# Mutations in a minibinder directed at a Kistimonas PanZ family protein

The binder covered an exposed β-strand of the target, an acetyl-CoA sensor PanZ family protein from Kistimonas, along with the helices and loops flanking it.

Target sequence: MPILLEVLPIQPTPSDLNDLQKIYQDAPDGLLPESCNIEDIAALLTTLRPDASTQLYGARFNDRLLGAVAVKETTQALTTSYLCVRKVTRNRGVGKRIMDVLNQIADEQNRALHCAVPKDLQPSALPAWLKAQL

Starting binder, 91 residues: QDYLYINIFPPKKVRKKYKNYKIGVYIDEGDYIILSLRKLEGKKVDIDKVSVEDLLKIARKFAEELGYKMSDEYEVIKKKDSITIRAKISR

Computed backbone of the complex, before any changes:
Amino acid sequence: MPILLEVLPIQPTPSDLNDLQKIYQDAPDGLLPESCNIEDIAALLTTLRPDASTQLYGARFNDRLLGAVAVKETTQALTTSYLCVRKVTRNRGVGKRIMDVLNQIADEQNRALHCAVPKDLQPSALPAWLKAQL
Amino acid sequence: QDYLYINIFPPKKVRKKYKNYKIGVYIDEGDYIILSLRKLEGKKVDIDKVSVEDLLKIARKFAEELGYKMSDEYEVIKKKDSITIRAKISR
């Protein structure tokens, strides 16, 4: 299935905001800081994009966002945070596909790709491909 | 919120050089960096010929990419089919 990964604008459309909220309502405990109020979309966006070096990517299928990830850019690396996929689409390779596309982007930019995983996140919430790196 | 930083996709040169091994590198924020090299099952490789110095360079580069400095004092743990490097990190 073709999934389009794209950088979301600073002010996402109302439809995309609604999709983002649904995505992060599915987030496992520990993925987002306890202080993040997912029901407050402005607070959610501030958590996902805390500064100008961080962009929010959305994974789009049939014009709807099914997943998202924050990507911080430095000179040497892209670092992902808060990767989250709708619960109904999990274990179908969407998360891995997002990361594979980001790897292509990082490689084209001569940057490494890193993943930041909150320590509060339970190991059972990690996908198998990420657990294998530990 | 504290993080683990994981090198998900090592550089192509590293992947090619260690294709008969599983190599993993991660940083436990505020504590240490770990590099783990393990022989892949069924591969004909002599882990004793692996350069620890070359592994240290890989770990140090990963730390630098995240804005950390790896300590010159490190641990190396060699086992039959694996090498593990552990060092403290600082900013």

All structures and effects on binding were estimated by modeling, and none was tested experimentally.

In the starting model, the binder's first strand paired with the target strand through backbone hydrogen bonds to Cys115 and Val117, continuing to Lys119 in the next loop. Binder side chains reached target Leu130, Gln133 and Leu134 on one side and Tyr82, His114 and Ala116 on the other. Salt bridges engaged target Asp107 and Lys119. Each variant was made from, and compared with, the running best, initially the starting binder. All mutations were in the binder.

## Ile6Leu and Lys12Leu

Together, Ile6Leu and Lys12Leu were predicted to be tolerated, without displacing the running best. In the first strand, Leu6 kept the backbone bond to target Cys115 and traded contact with Leu130 for Val117. In the first helix, Leu12 gave up the salt bridge to target Asp107, suggesting that this particular pairing was dispensable.

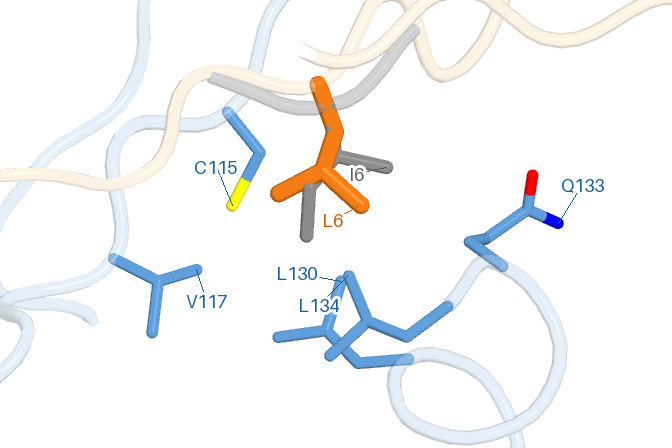
Ile6Leu beside target Cys115, Val117, Leu130, Gln133 and Leu134, with the old side chain gray, the new one orange and target residues blue. Each close-up shows one of several predicted models, with close polar atoms joined by dashes; the description keeps to bonds found in a majority of the models.

## Leu4Pro

Leu4Pro was predicted to impair binding, and no reliable complex emerged. Leu4 had paired its backbone with target Val117. Proline lacks an amide hydrogen and constrains the backbone, which probably disturbed that pairing.

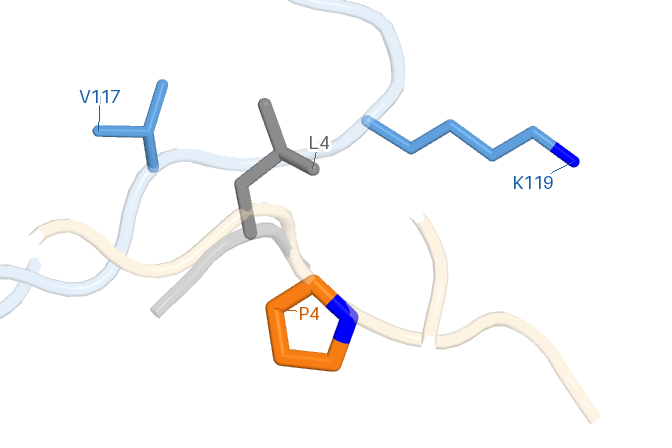
Leu4Pro near target Val117 and Lys119.

## Glu29Leu

Predicted binding was reduced by Glu29Leu. Both side chains only grazed target Lys119 from a binder loop, so local contacts offered little explanation. The binder shifted, however, and its Gln1 left target Gly30, Pro33 and Pro118. Removing a negative charge near the lysine may have contributed.

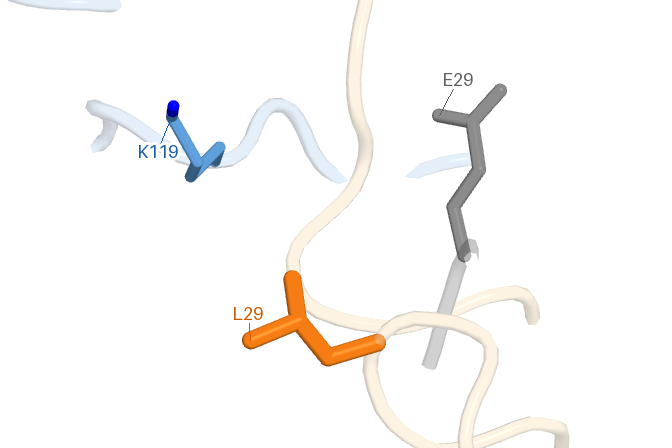
Glu29Leu near target Lys119.

## Ile6Leu

On its own, Ile6Leu left predicted binding essentially unchanged and was not retained. Leucine preserved the backbone bond to target Cys115 and the packing against Leu130 and Leu134, though not Gln133. This greasy patch apparently accepted either isomer.

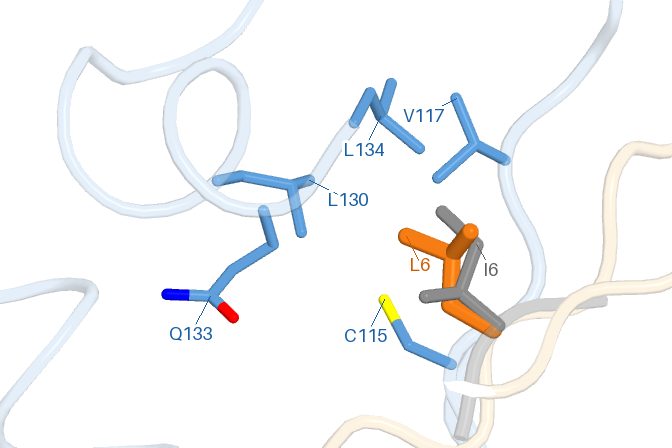
Ile6Leu among target Cys115, Leu130, Gln133 and Leu134.

## Leu4Gln and Tyr26Phe

Combining Leu4Gln with Tyr26Phe was predicted to be damaging, and the binder's placement became uncertain. Leu4 had paired with target Val117, while Tyr26, in the second strand, had rested on target Leu134. Either a polar amide near these nonpolar residues or the missing hydroxyl could have been responsible.

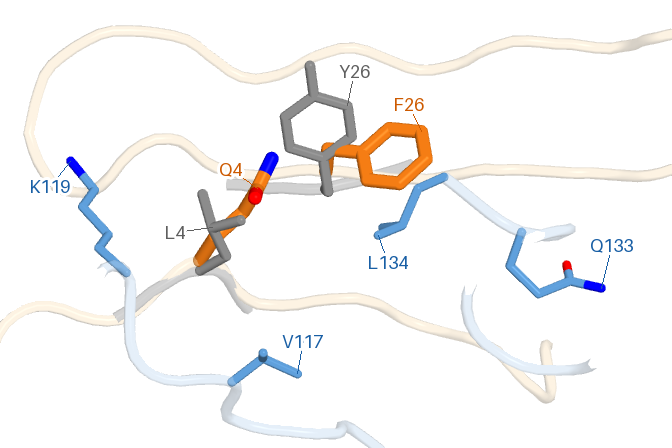
Leu4Gln and Tyr26Phe near target Val117, Lys119, Gln133 and Leu134.

## Leu4Met

Leu4Met was predicted to be advantageous and became the running best. Methionine kept the backbone bond to target Val117 and added packing against Leu134. Its longer, flexible side chain probably reached nonpolar surface that leucine had missed, outweighing the contacts lost by binder Gln1 and Ile6.

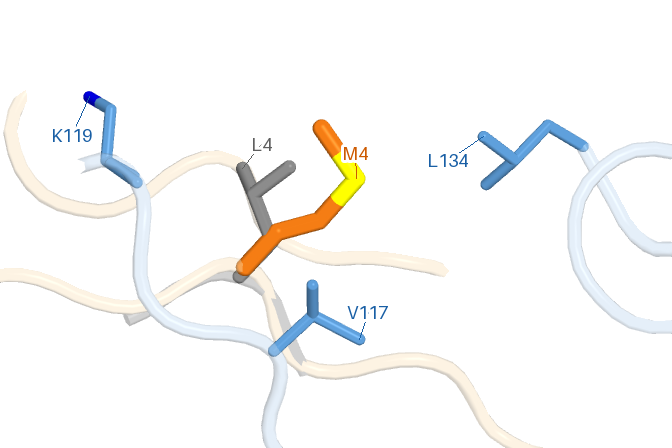
Leu4Met with target Val117, Lys119 and Leu134.

## Asn7Pro

With Asn7Pro, predicted binding was greatly reduced, and no dependable binding geometry was found. Asn7 had lain against target His114. Proline at this point probably distorted the strand right beside the bond between binder Ile6 and target Cys115.

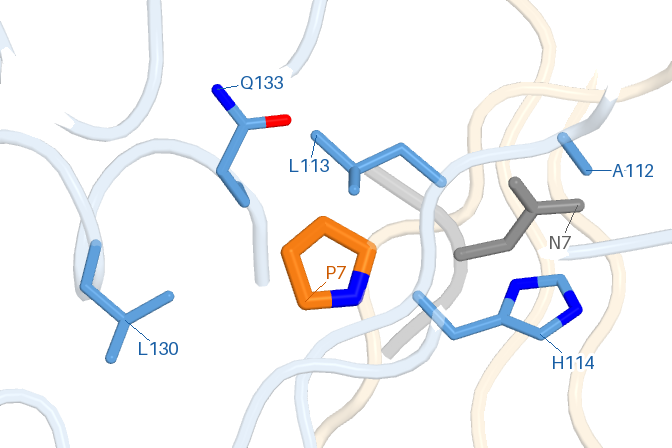
Asn7Pro, overlaid on the earlier design's pose, near target Leu113, His114 and Gln133.

## Asp2Gln

Asp2Gln improved predicted binding and joined Met4 in the running best. This N-terminal loop position kept the same backbone bond and packing with target Lys119, so the gain had no evident local cause. It may have come from small adjustments along the strand: binder Gln1 regained target Pro33, Ile6 regained target Gln133, and Asn7 formed a hydrogen bond to the backbone of target Leu113.

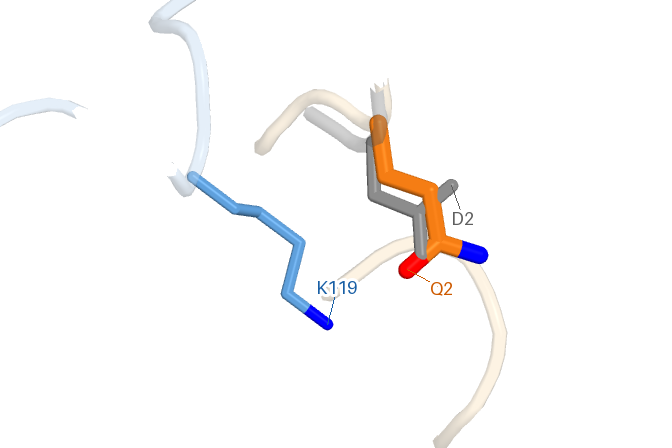
Asp2Gln beside target Lys119.

## Tyr5Glu and Asp28Asn

The pair Tyr5Glu and Asp28Asn was predicted to impair binding severely. Glu5 still touched target Ala116 but placed a charge against its methyl group. In the second strand, Asn28 replaced a salt bridge to target Lys119 with a neutral hydrogen bond. Both changes were plausibly costly, and their shares could not be separated.

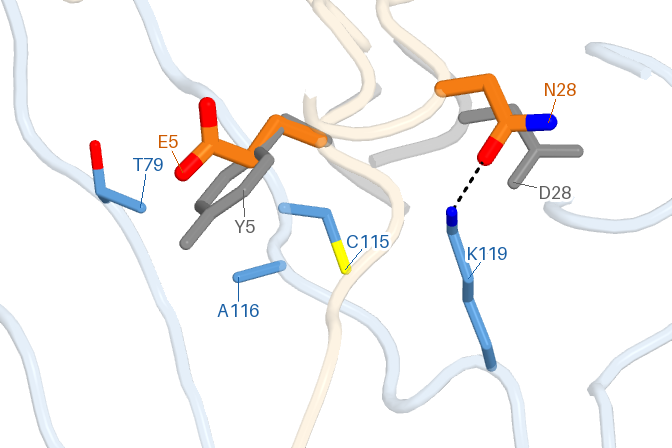
Tyr5Glu and Asp28Asn with target Thr79, Cys115, Ala116 and Lys119.

## Tyr3Phe

Tyr3Phe was predicted to be tolerated but was not carried forward. The ring still covered target Ala116, Val117 and Pro118. Its hydrogen bond to target Tyr82 disappeared, and binder Gln1 bonded to that residue instead. The hydroxyl therefore seemed replaceable.

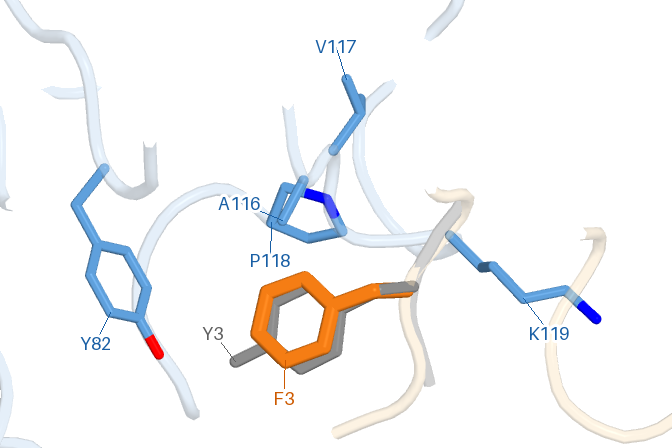
Tyr3Phe against target Tyr82, Ala116, Val117 and Pro118.

## Tyr5Asp and Arg15Glu

Predicted binding fell sharply with Tyr5Asp and Arg15Glu, and the complex could not be modeled with confidence. Tyr5 had contacted target Ala116, and Arg15, in the first helix, had formed a salt bridge with target Asp107. A buried carboxylate or charge repulsion could each have explained the loss.

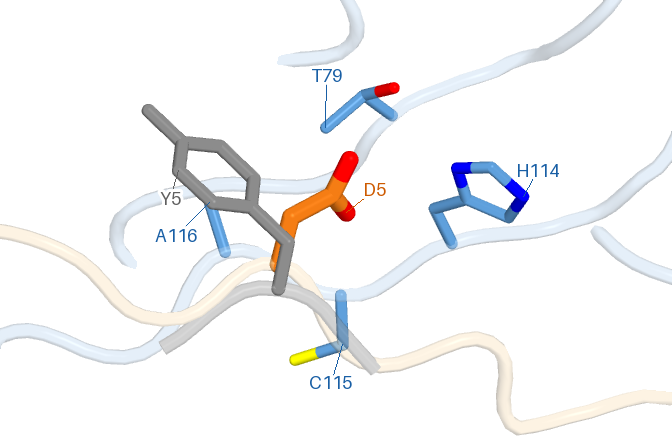
Tyr5Asp near target Thr79, His114, Cys115 and Ala116.

## Gln2Asp and Met4Ile

Gln2Asp with Met4Ile was predicted to be damaging. Both positions kept their backbone bonds, but Ile4 touched target Lys119 instead of Leu134, and binder Asn7 lost its hydrogen bonds to target Leu113 and His114. The shorter, branched isoleucine may have lacked the reach of methionine, although restoring Asp2 also undid an earlier gain.

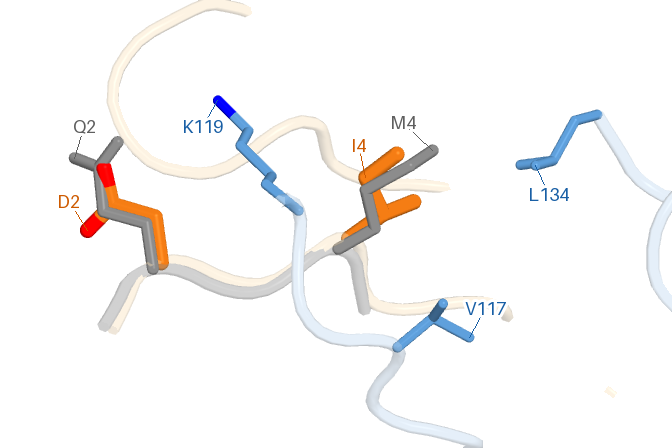
Met4Ile and Gln2Asp with target Val117, Lys119 and Leu134.

## Arg15Glu

Arg15Glu alone was predicted to be severely damaging, again leaving no well-defined complex. It replaced the positive partner of target Asp107 with a like charge, probably turning attraction into repulsion. Since this mutation sufficed, its earlier combination with Tyr5Asp said little about position 5.

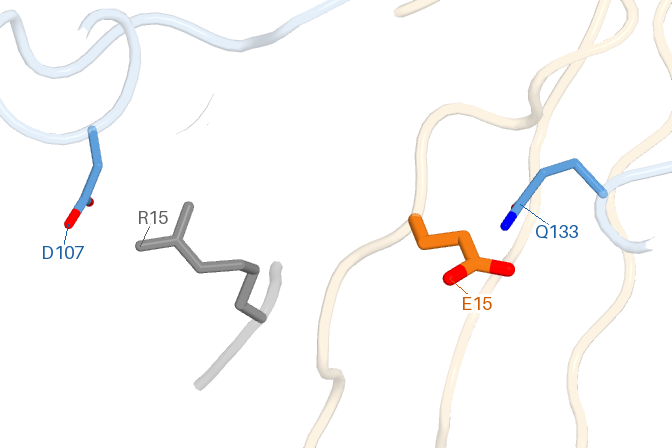
Arg15Glu, overlaid on the earlier design's pose, near target Asp107 and Gln133.

## Tyr3Val and Asn7Tyr

Introducing Tyr3Val and Asn7Tyr greatly reduced predicted binding. Val3 retained only target Ala116. Tyr7 abandoned target Leu113 and His114, packed against Leu130 and took over the backbone bond to Cys115 from binder Ile6. Binder Tyr5 now paired with target Val117, suggesting that the strand had slipped into a less favorable register.

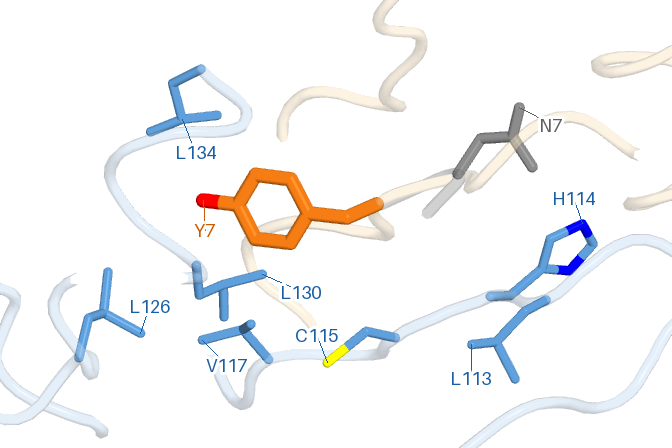
Asn7Tyr near target Leu113, His114, Cys115 and Leu130.

## Ile6Gly

Ile6Gly was predicted to impair binding strongly, and no convincing bound arrangement remained. Glycine removed the side chain that had met target Leu130, Gln133 and Leu134. Its flexibility probably also loosened the backbone pairing with target Cys115.

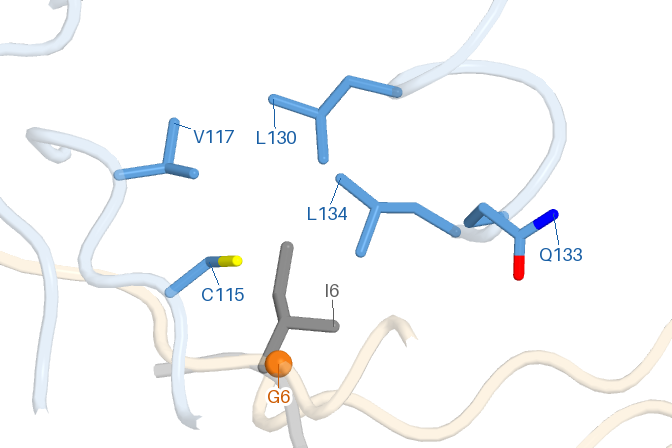
Ile6Gly near target Cys115, Leu130, Gln133 and Leu134.

## Ile6Met

Under Ile6Met, predicted binding was greatly reduced. Methionine kept target Cys115, Leu130 and Leu134 and exchanged Gln133 for Val117, while binder Asn7 lost its bond to target Leu113. These modest changes did not account for so large an effect. Because leucine had been tolerated, the site may have preferred a compact, branched side chain.

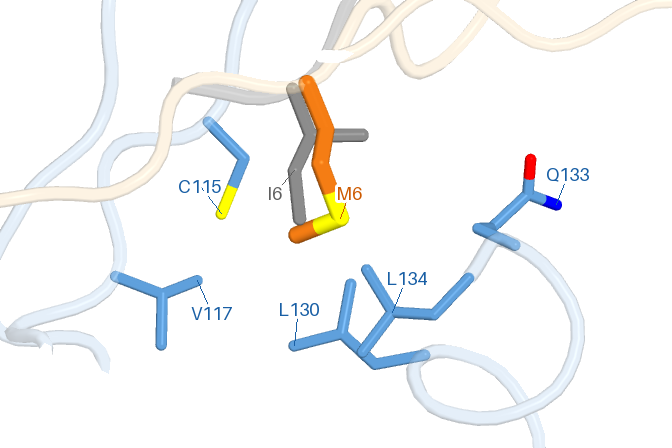
Ile6Met among target Val117, Leu130, Gln133 and Leu134.

## Tyr3Val

By itself, Tyr3Val was predicted to be damaging. Valine still touched target Ala116, Val117 and Pro118 but lost the bond to Tyr82, and binder Asn7 lost its hydrogen bonds to the target. Phenylalanine had been tolerated without a hydroxyl, so the missing ring was the likelier cause. The loss was smaller than in combination with Asn7Tyr, implying a further cost from that mutation.

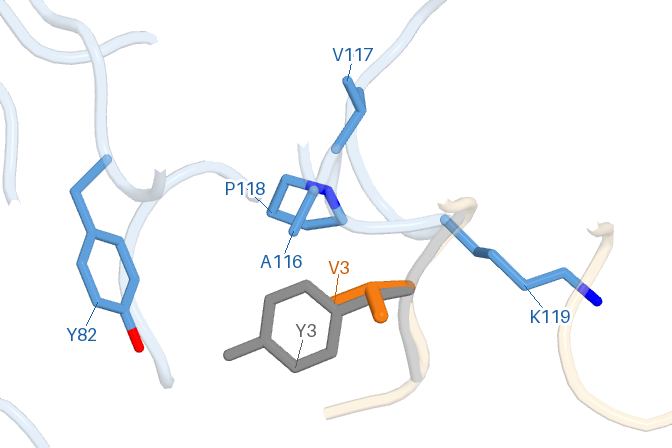
Tyr3Val against target Tyr82, Ala116, Val117 and Pro118.

## Asp28Trp

Predicted binding was reduced by Asp28Trp. Tryptophan lay against target Lys119 in place of the salt bridge, and binder Ile6 and Asn7 lost contacts with target Gln133 and Leu113, respectively. Aromatic packing apparently substituted poorly for a complementary charge.

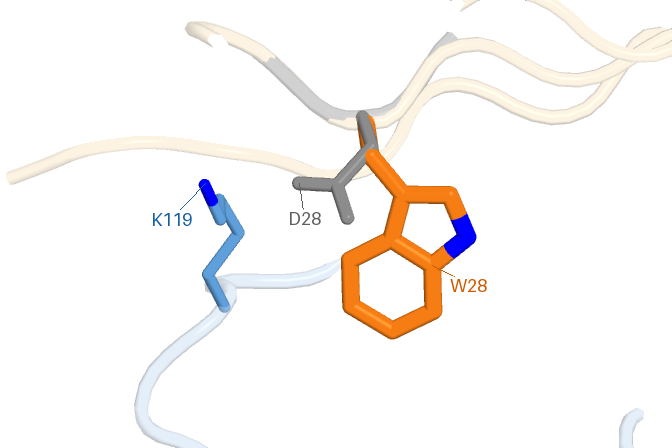
Asp28Trp beside target Lys119.

## Tyr5Leu and Leu66Phe

Together, Tyr5Leu and Leu66Phe were predicted to be highly advantageous, and both entered the running best. Leu5 maintained contact with target Ala116. In the second helix, Phe66 kept target His114 and also reached Thr79. A smaller strand residue and a larger helix residue may have fitted this face better together, but neither mutation was examined alone.

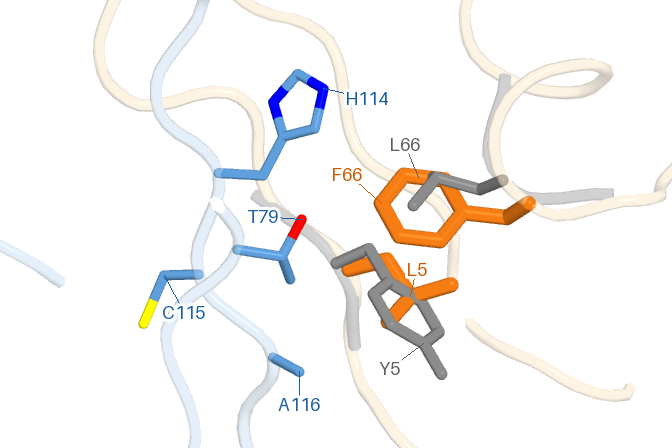
Tyr5Leu and Leu66Phe with target Thr79, His114, Cys115 and Ala116.

## The resulting design and the target's preferences

The best design overall carried Asp2Gln, Leu4Met, Tyr5Leu and Leu66Phe. Its interface was modeled with confidence, and its predicted binding was greatly improved over the starting binder.

Final sequence: QQYMLINIFPPKKVRKKYKNYKIGVYIDEGDYIILSLRKLEGKKVDIDKVSVEDLLKIARKFAEEFGYKMSDEYEVIKKKDSITIRAKISR

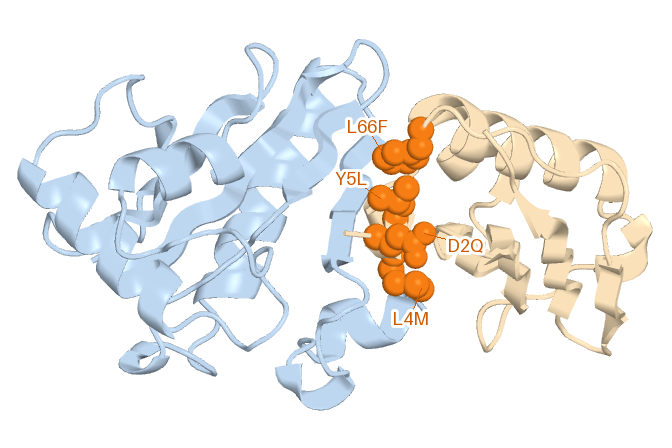
The whole final complex, with the target pale blue, the binder pale orange and side chains differing from the start as orange spheres.

The predictions favored an unbroken binder strand paired with target Leu113, Cys115, Val117 and Lys119. On one face, they favored methionine at binder position 4 to reach target Leu134, and isoleucine or leucine at 6 against target Leu130 and Leu134. On the other, they favored an aromatic ring at 3 over target Ala116 to Pro118, and Leu5 together with Phe66 over target Ala116, Thr79 and His114.

Among polar binder residues, the models preferred glutamine to aspartate at 2 and supported keeping Asn7 against target His114. They also favored complementary charges: Arg15 opposite target Asp107, and Asp28 and Glu29 near target Lys119.

The predictions argued against proline at binder positions 4 and 7, glycine or methionine at 6, valine at 3, a negative charge at 15, and the hydrophobic replacements tried at 28 and 29. Acidic residues at 5 and tyrosine at 7 also looked unfavorable, though only in combination with other mutations.